# Fitting a nanobody to thioredoxin

The surface covered in this study lay around the active site of a thioredoxin from Agaricomycetidae fungi. It consisted mostly of loops, bordered by short stretches of helix and strand.

Target sequence: MVEKIESMEQFQKLINGDVPVVIDCYADWCGPCRTIAPIFAKLSDEFTQVKFYKLNIDEQQDISNKLQIRSIPAFFIFRKGNKIEELVGANPSALRVRIHRSLAGCPS

Starting nanobody: QVQLVESGGGLVQAGGSLRLSCAVSGRTISTYFLGWFRQAPGKEREFVAGISWSGGSTYVADSAKGRFTISRDNAKNSVYLQMDSLKPEDTALYYCAAISTDYVENWDSASAYSYWGQGTQVTVSS

Backbone model:
């Protein structure tokens, strides 16, 4: 399930958690963003150990500026306050690899 | 097809202001993302500011934040670049460009844009 980030406070809590969070940064006007969105949703059903969120960069300009977003779609994976993965562009296979890798970076 | 015509360039003293206009003609401007780029002699075209026509969302390069504002006028099918606090390094040929929102990912890359105006010269004297 893909949930929406609606505030800076929510964003800060999410990225500081123990579970990897992958964030789909998008804008409503962006065609490629719409194309990858259903794929992102499908990945959220596949990787149940990862939190899946989306961020509208026009609605959350302070967060977008903090992330220095200059291209969309952009994907960020955070854990324990650290950005551990980043992807720019609508590339489903590259996105899957990064999500999978975010779990392998966990101590076990 | 989309045609873009820039106007409003000129000579201005440092600290001054100019307003550039981009008149857009052709099909369905509402499905386009429009950008202003500039090119100083011997340099690559660089992104200045952009706007998604339908949503009115604006994006401004770091070098221009706080000084330049992009806007649109639906009635006149025009996009404007208000340039305040101008510096000599802002001297360049300024271009209006457009790309369909169906294809835009990288709004700050000149190679992403399909349609270009002829450019309007801005010269900022010290």
């Amino acid at each position: 399930m893909v949930e929406k980030i609606e505030s800076m406070e929510q964003f800060q809590k999410l990225i500081n958690g123990d579970v990897p969070v992958v964030i789909d940064c998008y804008a409503d006007w962006c065609g490629p963003c719409r194309t990858i969105a259903p794929i992102f949703a499908k990945l959220s059903d596949e990787f149940t150990q990862v939190k899946f969120y989306k961020l509208n960069i026009d609605e959350q300009q302070d967060i977008s500026n903090k992330l220095q977003i200059r291209s969309i779609p952009a994907f960020f994976i955070f854990r324990k306050g650290n950005k551990i993965e980043e992807l720019v562009g609508a590339n489903p296979s590259a996105l899957r690899v990064r999500i999978h890798r975010s779990l392998a970076g966990c101590p076990s | 097809q989309v045609q873009l015509v820039e106007s409003g360039g000129g000579l201005v003293q440092a600290g001054g202001s100019l307003r550039l206009s981009c008149a857009v003609s052709g099909r369905t401007i509402s499905t386009y993302f429009l950008g202003w780029f500039r090119q100083a002699p011997g340099k690559e075209r660089e992104f200045v500011a952009g706007i998604s026509w339908s949503g009115g969302s604006t994006y401004v390069a770091d070098s221009a934040k706080g000084r330049f504002t992009i806007s649109r006028d639906n009635a006149k099918n025009s996009v404007y670049l208000q340039m305040d606090s101008l510096k000599p390094e802002d001297t360049a040929l300024y271009y209006c460009a457009a790309i369909s929102t169906d294809y835009v990912e990288n709004w700050d890359s000149a190679s992403a844009y399909s349609y270009w105006g002829q450019g309007t010269q801005v010269t900022v004297s010290s």

Residues are numbered sequentially along each chain, not by an antibody scheme. The target patch comprised the segment from A27 to P32, the neighboring I57, D58, Q61 and N65, and the stretches from I69 to P73 and V88 to N91. All structures and binding effects, however plausible, were computed rather than measured.

Each round mutated the best nanobody so far, called the baseline. The starting design had no reliably predicted pose on the target.

## Round 1

The mutations were S to A at position 52 and S to T at position 57, both in CDR2. Without a starting pose, neither serine had assignable contacts. The predicted binding outcome was a wash, and the baseline stood. A52 lay against target W29 and T57 against target D58, but these contacts brought no evident advantage.

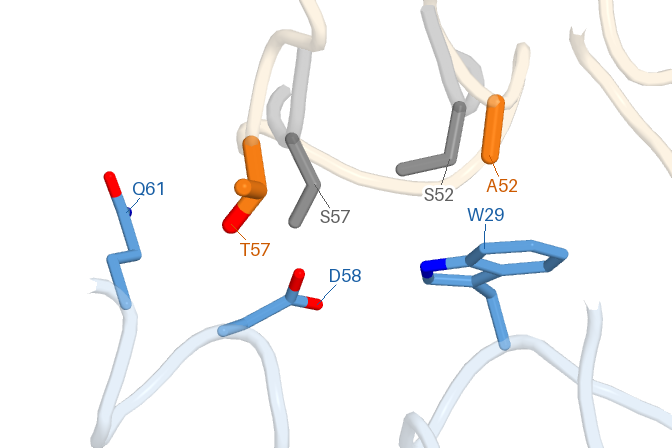
S to A at position 52 and S to T at position 57, with old side chains gray, new ones orange, and target W29, D58 and Q61 blue. Throughout, dashed lines are the polar contacts of just the one model drawn; only those that persist from model to model count as bonds in the text.

## Round 2

S to P at position 52 was paired with E to Y at position 105, in CDR3. Neither old residue had defined contacts. Swapped into the baseline, the pair boosted predicted binding and was carried forward.

P52 rested on target W29. Y105 packed against target P32, P73 and G89 and formed a backbone-to-backbone hydrogen bond with target I72. Rings probably suited these nonpolar surfaces better than a hydroxyl or carboxylate did, although neither mutation was tested alone.

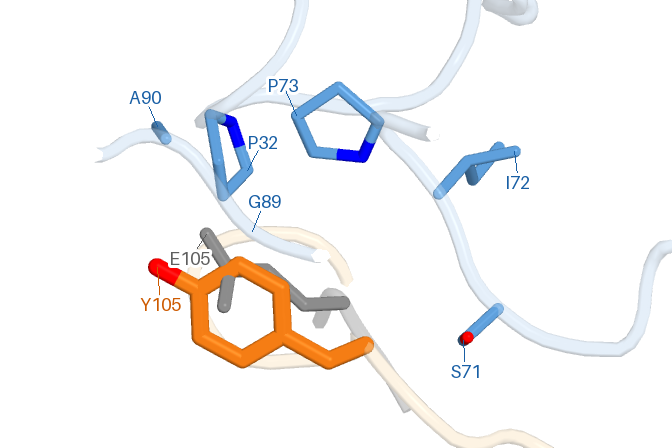
E to Y at position 105, beside target P32, I72, P73 and G89.

## Round 3

P to R at position 52 and Y to G at position 105 replaced the proline on target W29 and the tyrosine on target P32, P73 and G89. Predicted binding was sharply down, and no reliable pose remained. Crowding by arginine, loss of the tyrosine ring, or both may have been responsible.

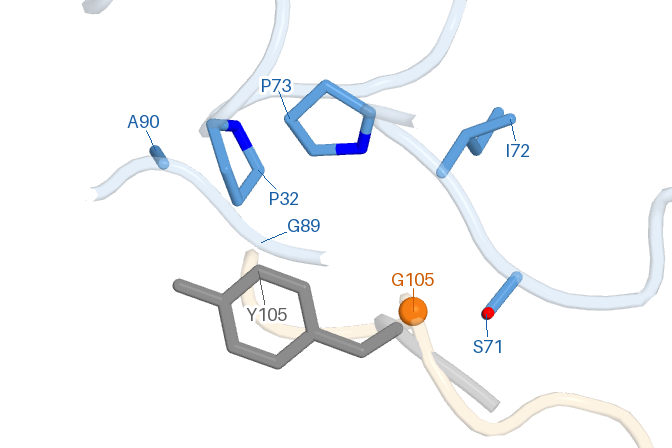
Y to G at position 105, overlaid on the earlier pose near target P32, P73 and G89.

## Round 4

The mutations were S to R at position 57, Y to T at position 59 and Y to D at position 105. S57 and Y59 had hydrogen-bonded to target D58, Y59 had also engaged target W29 and I57, and Y105 had covered target P32 and P73. Modelled binding dropped steeply. The nanobody could no longer be placed with confidence, perhaps because small polar groups could not replace the aromatic surfaces.

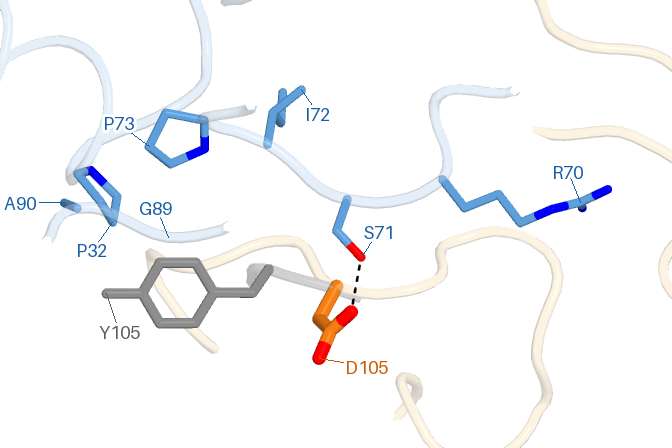
Y to D at position 105, with target P32, I72, P73 and G89.

## Round 5

S to G at position 57 and Y to F at position 59 changed two residues that hydrogen-bonded to target D58, the tyrosine also bonding to target W29. Relative to the baseline, they weakened the predicted association.

F59 still packed against target W29 and I57, G57 bonded to target D58 through its backbone, and W107 gained a backbone bond with target R70. These apparently did not make up for removing both hydroxyls together.

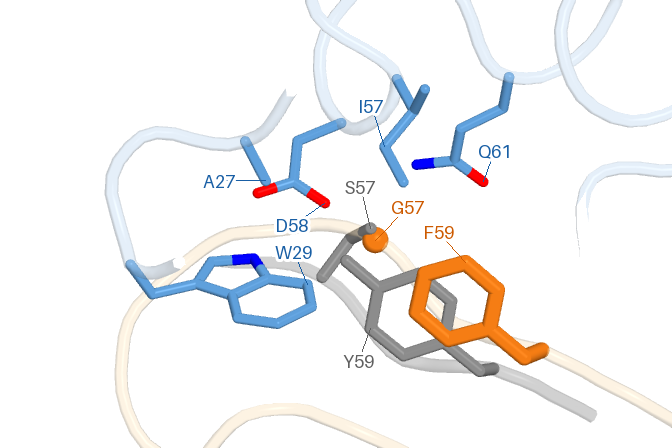
S to G at position 57 and Y to F at position 59, near target W29, I57 and D58.

## Round 6

P to Y at position 52 accompanied S to D at position 54. The proline had sat against target W29, which the serine only grazed. The computed outcome was a large loss, with no dependable pose. Tyrosine may have been too bulky here, though the added charge could also have contributed.

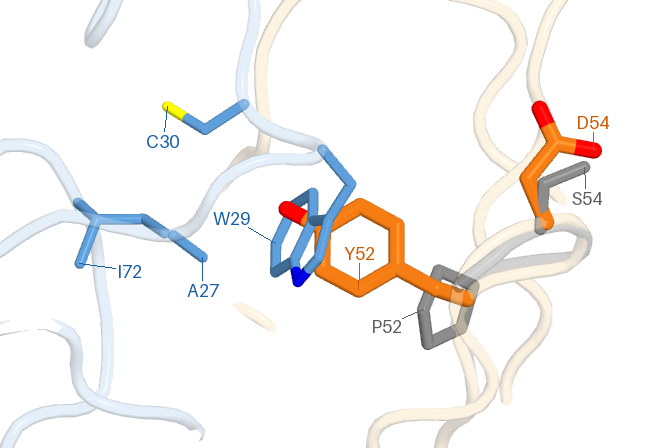
P to Y at position 52 and S to D at position 54, overlaid on the earlier pose near target A27, W29 and C30.

## Round 7

This round combined P to S at position 52, Y to F at position 105 and W to R at position 107. P52 had touched target W29, Y105 had covered target P32 and P73, and W107 had spanned target W29, I57 and I69 through I72. Together the mutations severely impaired predicted binding and left the pose unresolved. Losing the broad indole ring was a plausible cause, but its effect was not isolated.

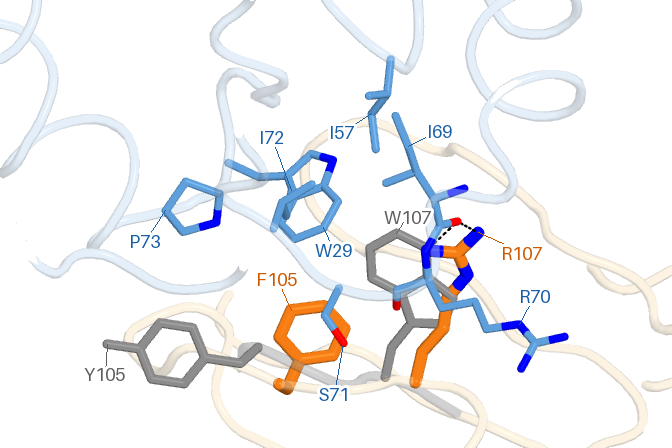
Y to F at position 105 and W to R at position 107, with target W29, I57 and I69 through P73.

## Round 8

The mutations were Y to L at position 59, V to F at position 104 and N to D at position 106. Y59 had engaged target W29, I57 and D58, V104 had touched target W29, and N106 had hydrogen-bonded to target S71. Predicted binding was down.

F104 reached target V88 and G89, and D106 kept the bond to target S71. However, L59 made no lasting contact and W107 left target W29, suggesting that losses around that tryptophan outweighed the new packing.

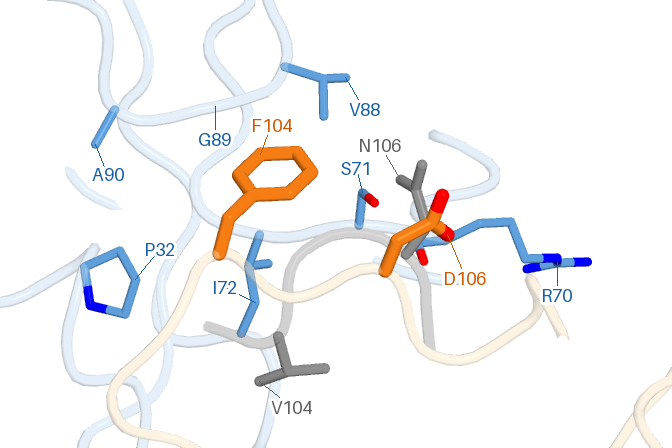
V to F at position 104 and N to D at position 106 near target S71, V88 and G89, with the old binder overlaid on the new pose.

## Round 9

F to K at position 33, in CDR1, came with G to A at position 56. F33 had leaned on target W29, while G56 skimmed target W29 and D58. Expected binding fell sharply, and no trustworthy pose emerged. Lysine may have replaced the aromatic packing poorly, or alanine may have strained the CDR2 turn.

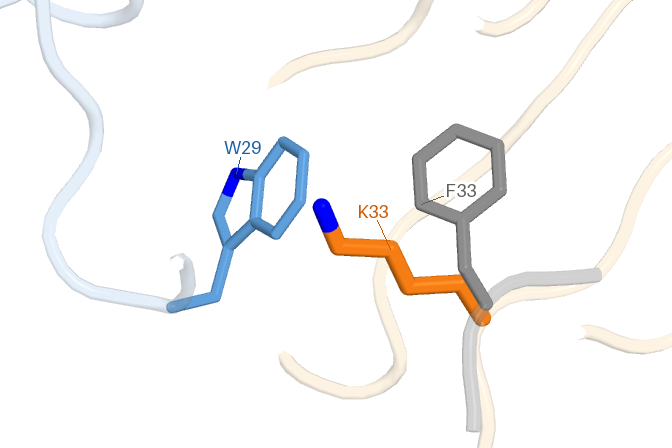
F to K at position 33, overlaid on the earlier pose beside target W29.

## Round 10

The mutations were G to E at position 56, Y to F at position 59 and D to E at position 108. G56 had brushed target W29 and D58, Y59 had hydrogen-bonded to both, and D108 had formed a salt bridge with target R70. The predicted association was essentially unaltered, so the baseline stayed.

E108 preserved the salt bridge, and F59 kept its packing without the hydrogen bonds. New bonds, from the E56 backbone to target D58 and from S57 to the backbone of target I57, may have compensated.

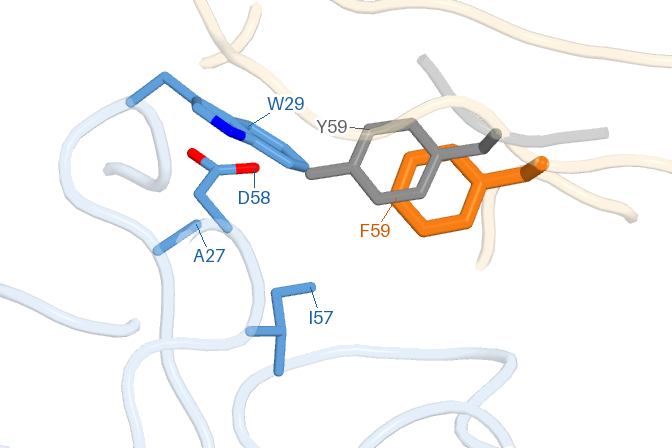
Y to F at position 59, among target A27, W29, I57 and D58.

## Round 11

W to L at position 107 and D to Y at position 108 replaced the indole spanning target W29, I57 and I69 through I72, and the acid paired with target R70. The predicted outcome was a loss.

L107 packed only against target W29, though its backbone bonded to target R70. Y108 touched that arginine without a salt bridge, and Y59 lost its bond to target W29. Leucine's smaller surface probably contributed.

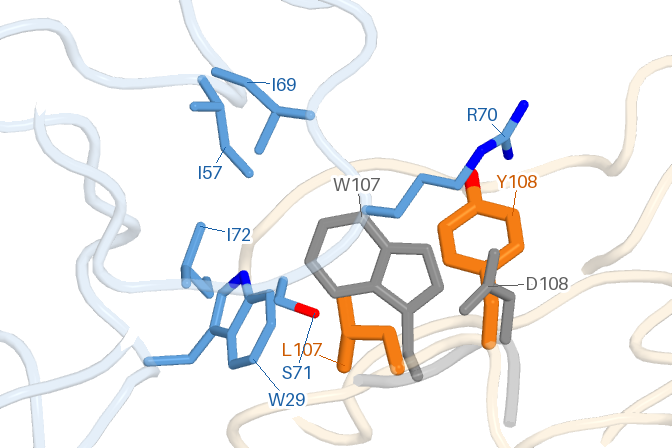
W to L at position 107 and D to Y at position 108, with target W29, I57, R70 and I72.

## Round 12

F to I at position 33 and P to R at position 52 altered two residues resting on target W29. The pair greatly impaired modelled binding, leaving no credible pose. As in round 3, arginine may have fitted poorly, but the missing phenyl ring was an equally possible cause.

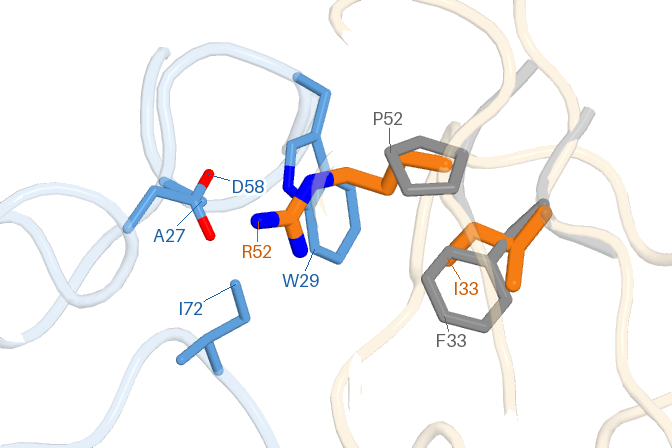
F to I at position 33 and P to R at position 52, overlaid on the earlier pose near target W29 and D58.

## Round 13

CDR3 received T to S at position 101, N to D at position 106 and D to P at position 108. T101 had touched target W29 and shared a backbone bond with target G31, N106 had bonded to target S71, and D108 had paired with target R70. Predicted binding was up substantially, and this variant became the baseline.

S101 only grazed target P32, while D106 and P108 packed against target S71 and R70, respectively, without the former polar bonds. Meanwhile, the unchanged Y103 gained packing on target G89 and hydrogen bonds to the backbone of target V88 and A90. The mutations may have collectively reshaped CDR3 to bring Y103 into place.

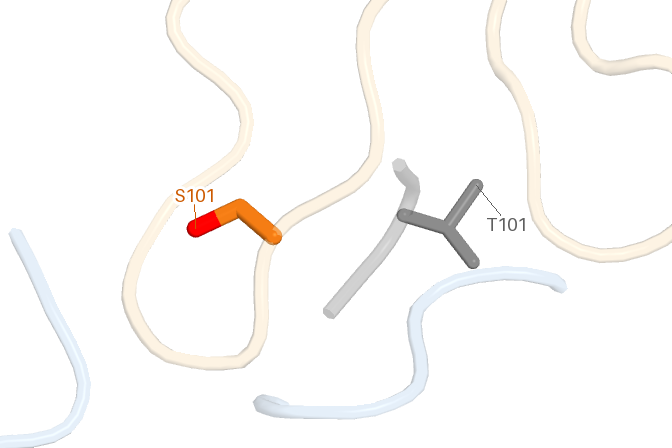
T to S at position 101, with the old binder overlaid on the new pose and no target residue near enough to draw.

## Round 14

I to F at position 99 joined the reversion D to N at position 106. I99 had no persistent target contact, and D106 lay against target S71. Predicted binding rose, and both mutations were kept.

F99 likewise made no lasting contact, and N106 only brushed target R70 and S71, so the contacts did not explain the gain.

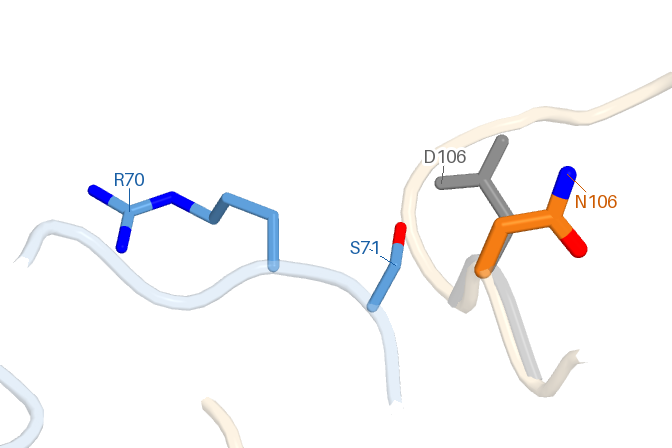
D to N at position 106, beside target R70 and S71.

## Round 15

The mutations were Y to R at position 103 and P to K at position 108. Y103 had lain along target V88 through N91, and P108 against target R70. Relative to the baseline, the predicted association weakened greatly.

R103 retained only the backbone bond with target A90, and K108 scarcely reached target R70. Y59 lost contact with target I57, while W107 gained it. Lost aromatic packing and a positive charge near the target's arginine were both plausible causes.

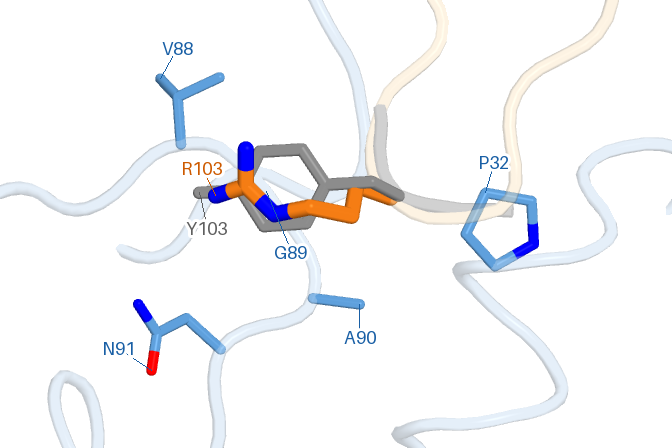
Y to R at position 103, with target P32 and V88 through N91.

## Round 16

P to S at position 52 was combined with W to Y at position 107. Both old residues had touched target W29, and W107 also covered target R70 through I72. The computed outcome was a heavy loss, with no reliable pose. Tyrosine may have lacked the indole's reach, or serine may have loosened CDR2.

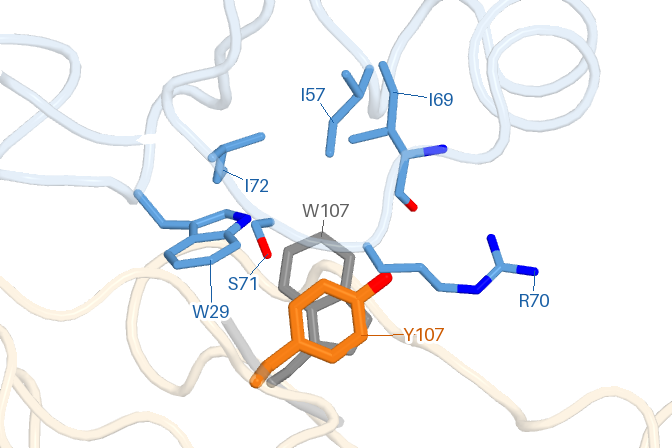
W to Y at position 107, overlaid on the earlier pose near target W29, R70, S71 and I72.

## The resulting design

The best design came from round 14. It carried P52, F99, S101, Y105 and P108 in place of the starting residues, had a confidently modelled interface, and was predicted to bind far better than the start.

Final sequence: QVQLVESGGGLVQAGGSLRLSCAVSGRTISTYFLGWFRQAPGKEREFVAGIPWSGGSTYVADSAKGRFTISRDNAKNSVYLQMDSLKPEDTALYYCAAFSSDYVYNWPSASAYSYWGQGTQVTVSS

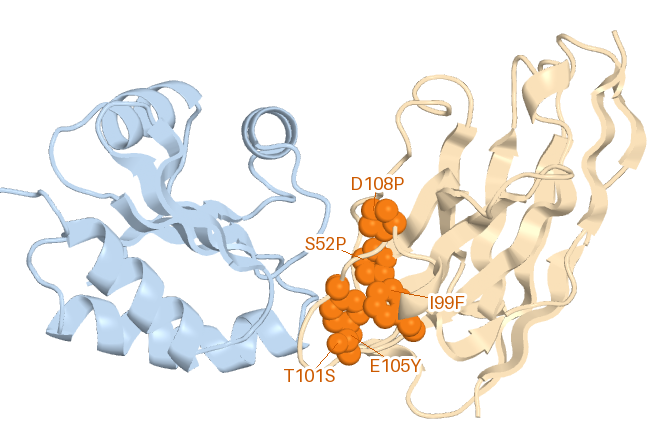
The final complex, with the target pale blue, the binder pale orange and side chains differing from the start as orange spheres.

## What this target wants from a binder

The predictions favored surrounding target W29 with rings, supplied by binder F33, P52, Y59, Y105 and W107. Compact proline appeared to suit position 52, and a broad indole position 107, where it also covered target R70 through I72. Binder Y103 and V104 extended the interface over target G89, while Y103 and Y105 hydrogen-bonded to the target's backbone.

Hydroxyls at binder positions 57 and 59 suited target D58, although phenylalanine at 59 was tolerated in one combination. A salt bridge to target R70 appeared dispensable, since the best design had proline at 108.

The predictions argued against replacing the interface aromatics with small or charged residues, placing bulky side chains at 52, and possibly putting positive charge at 108. Because every round changed several residues, these preferences remained inferences from combinations.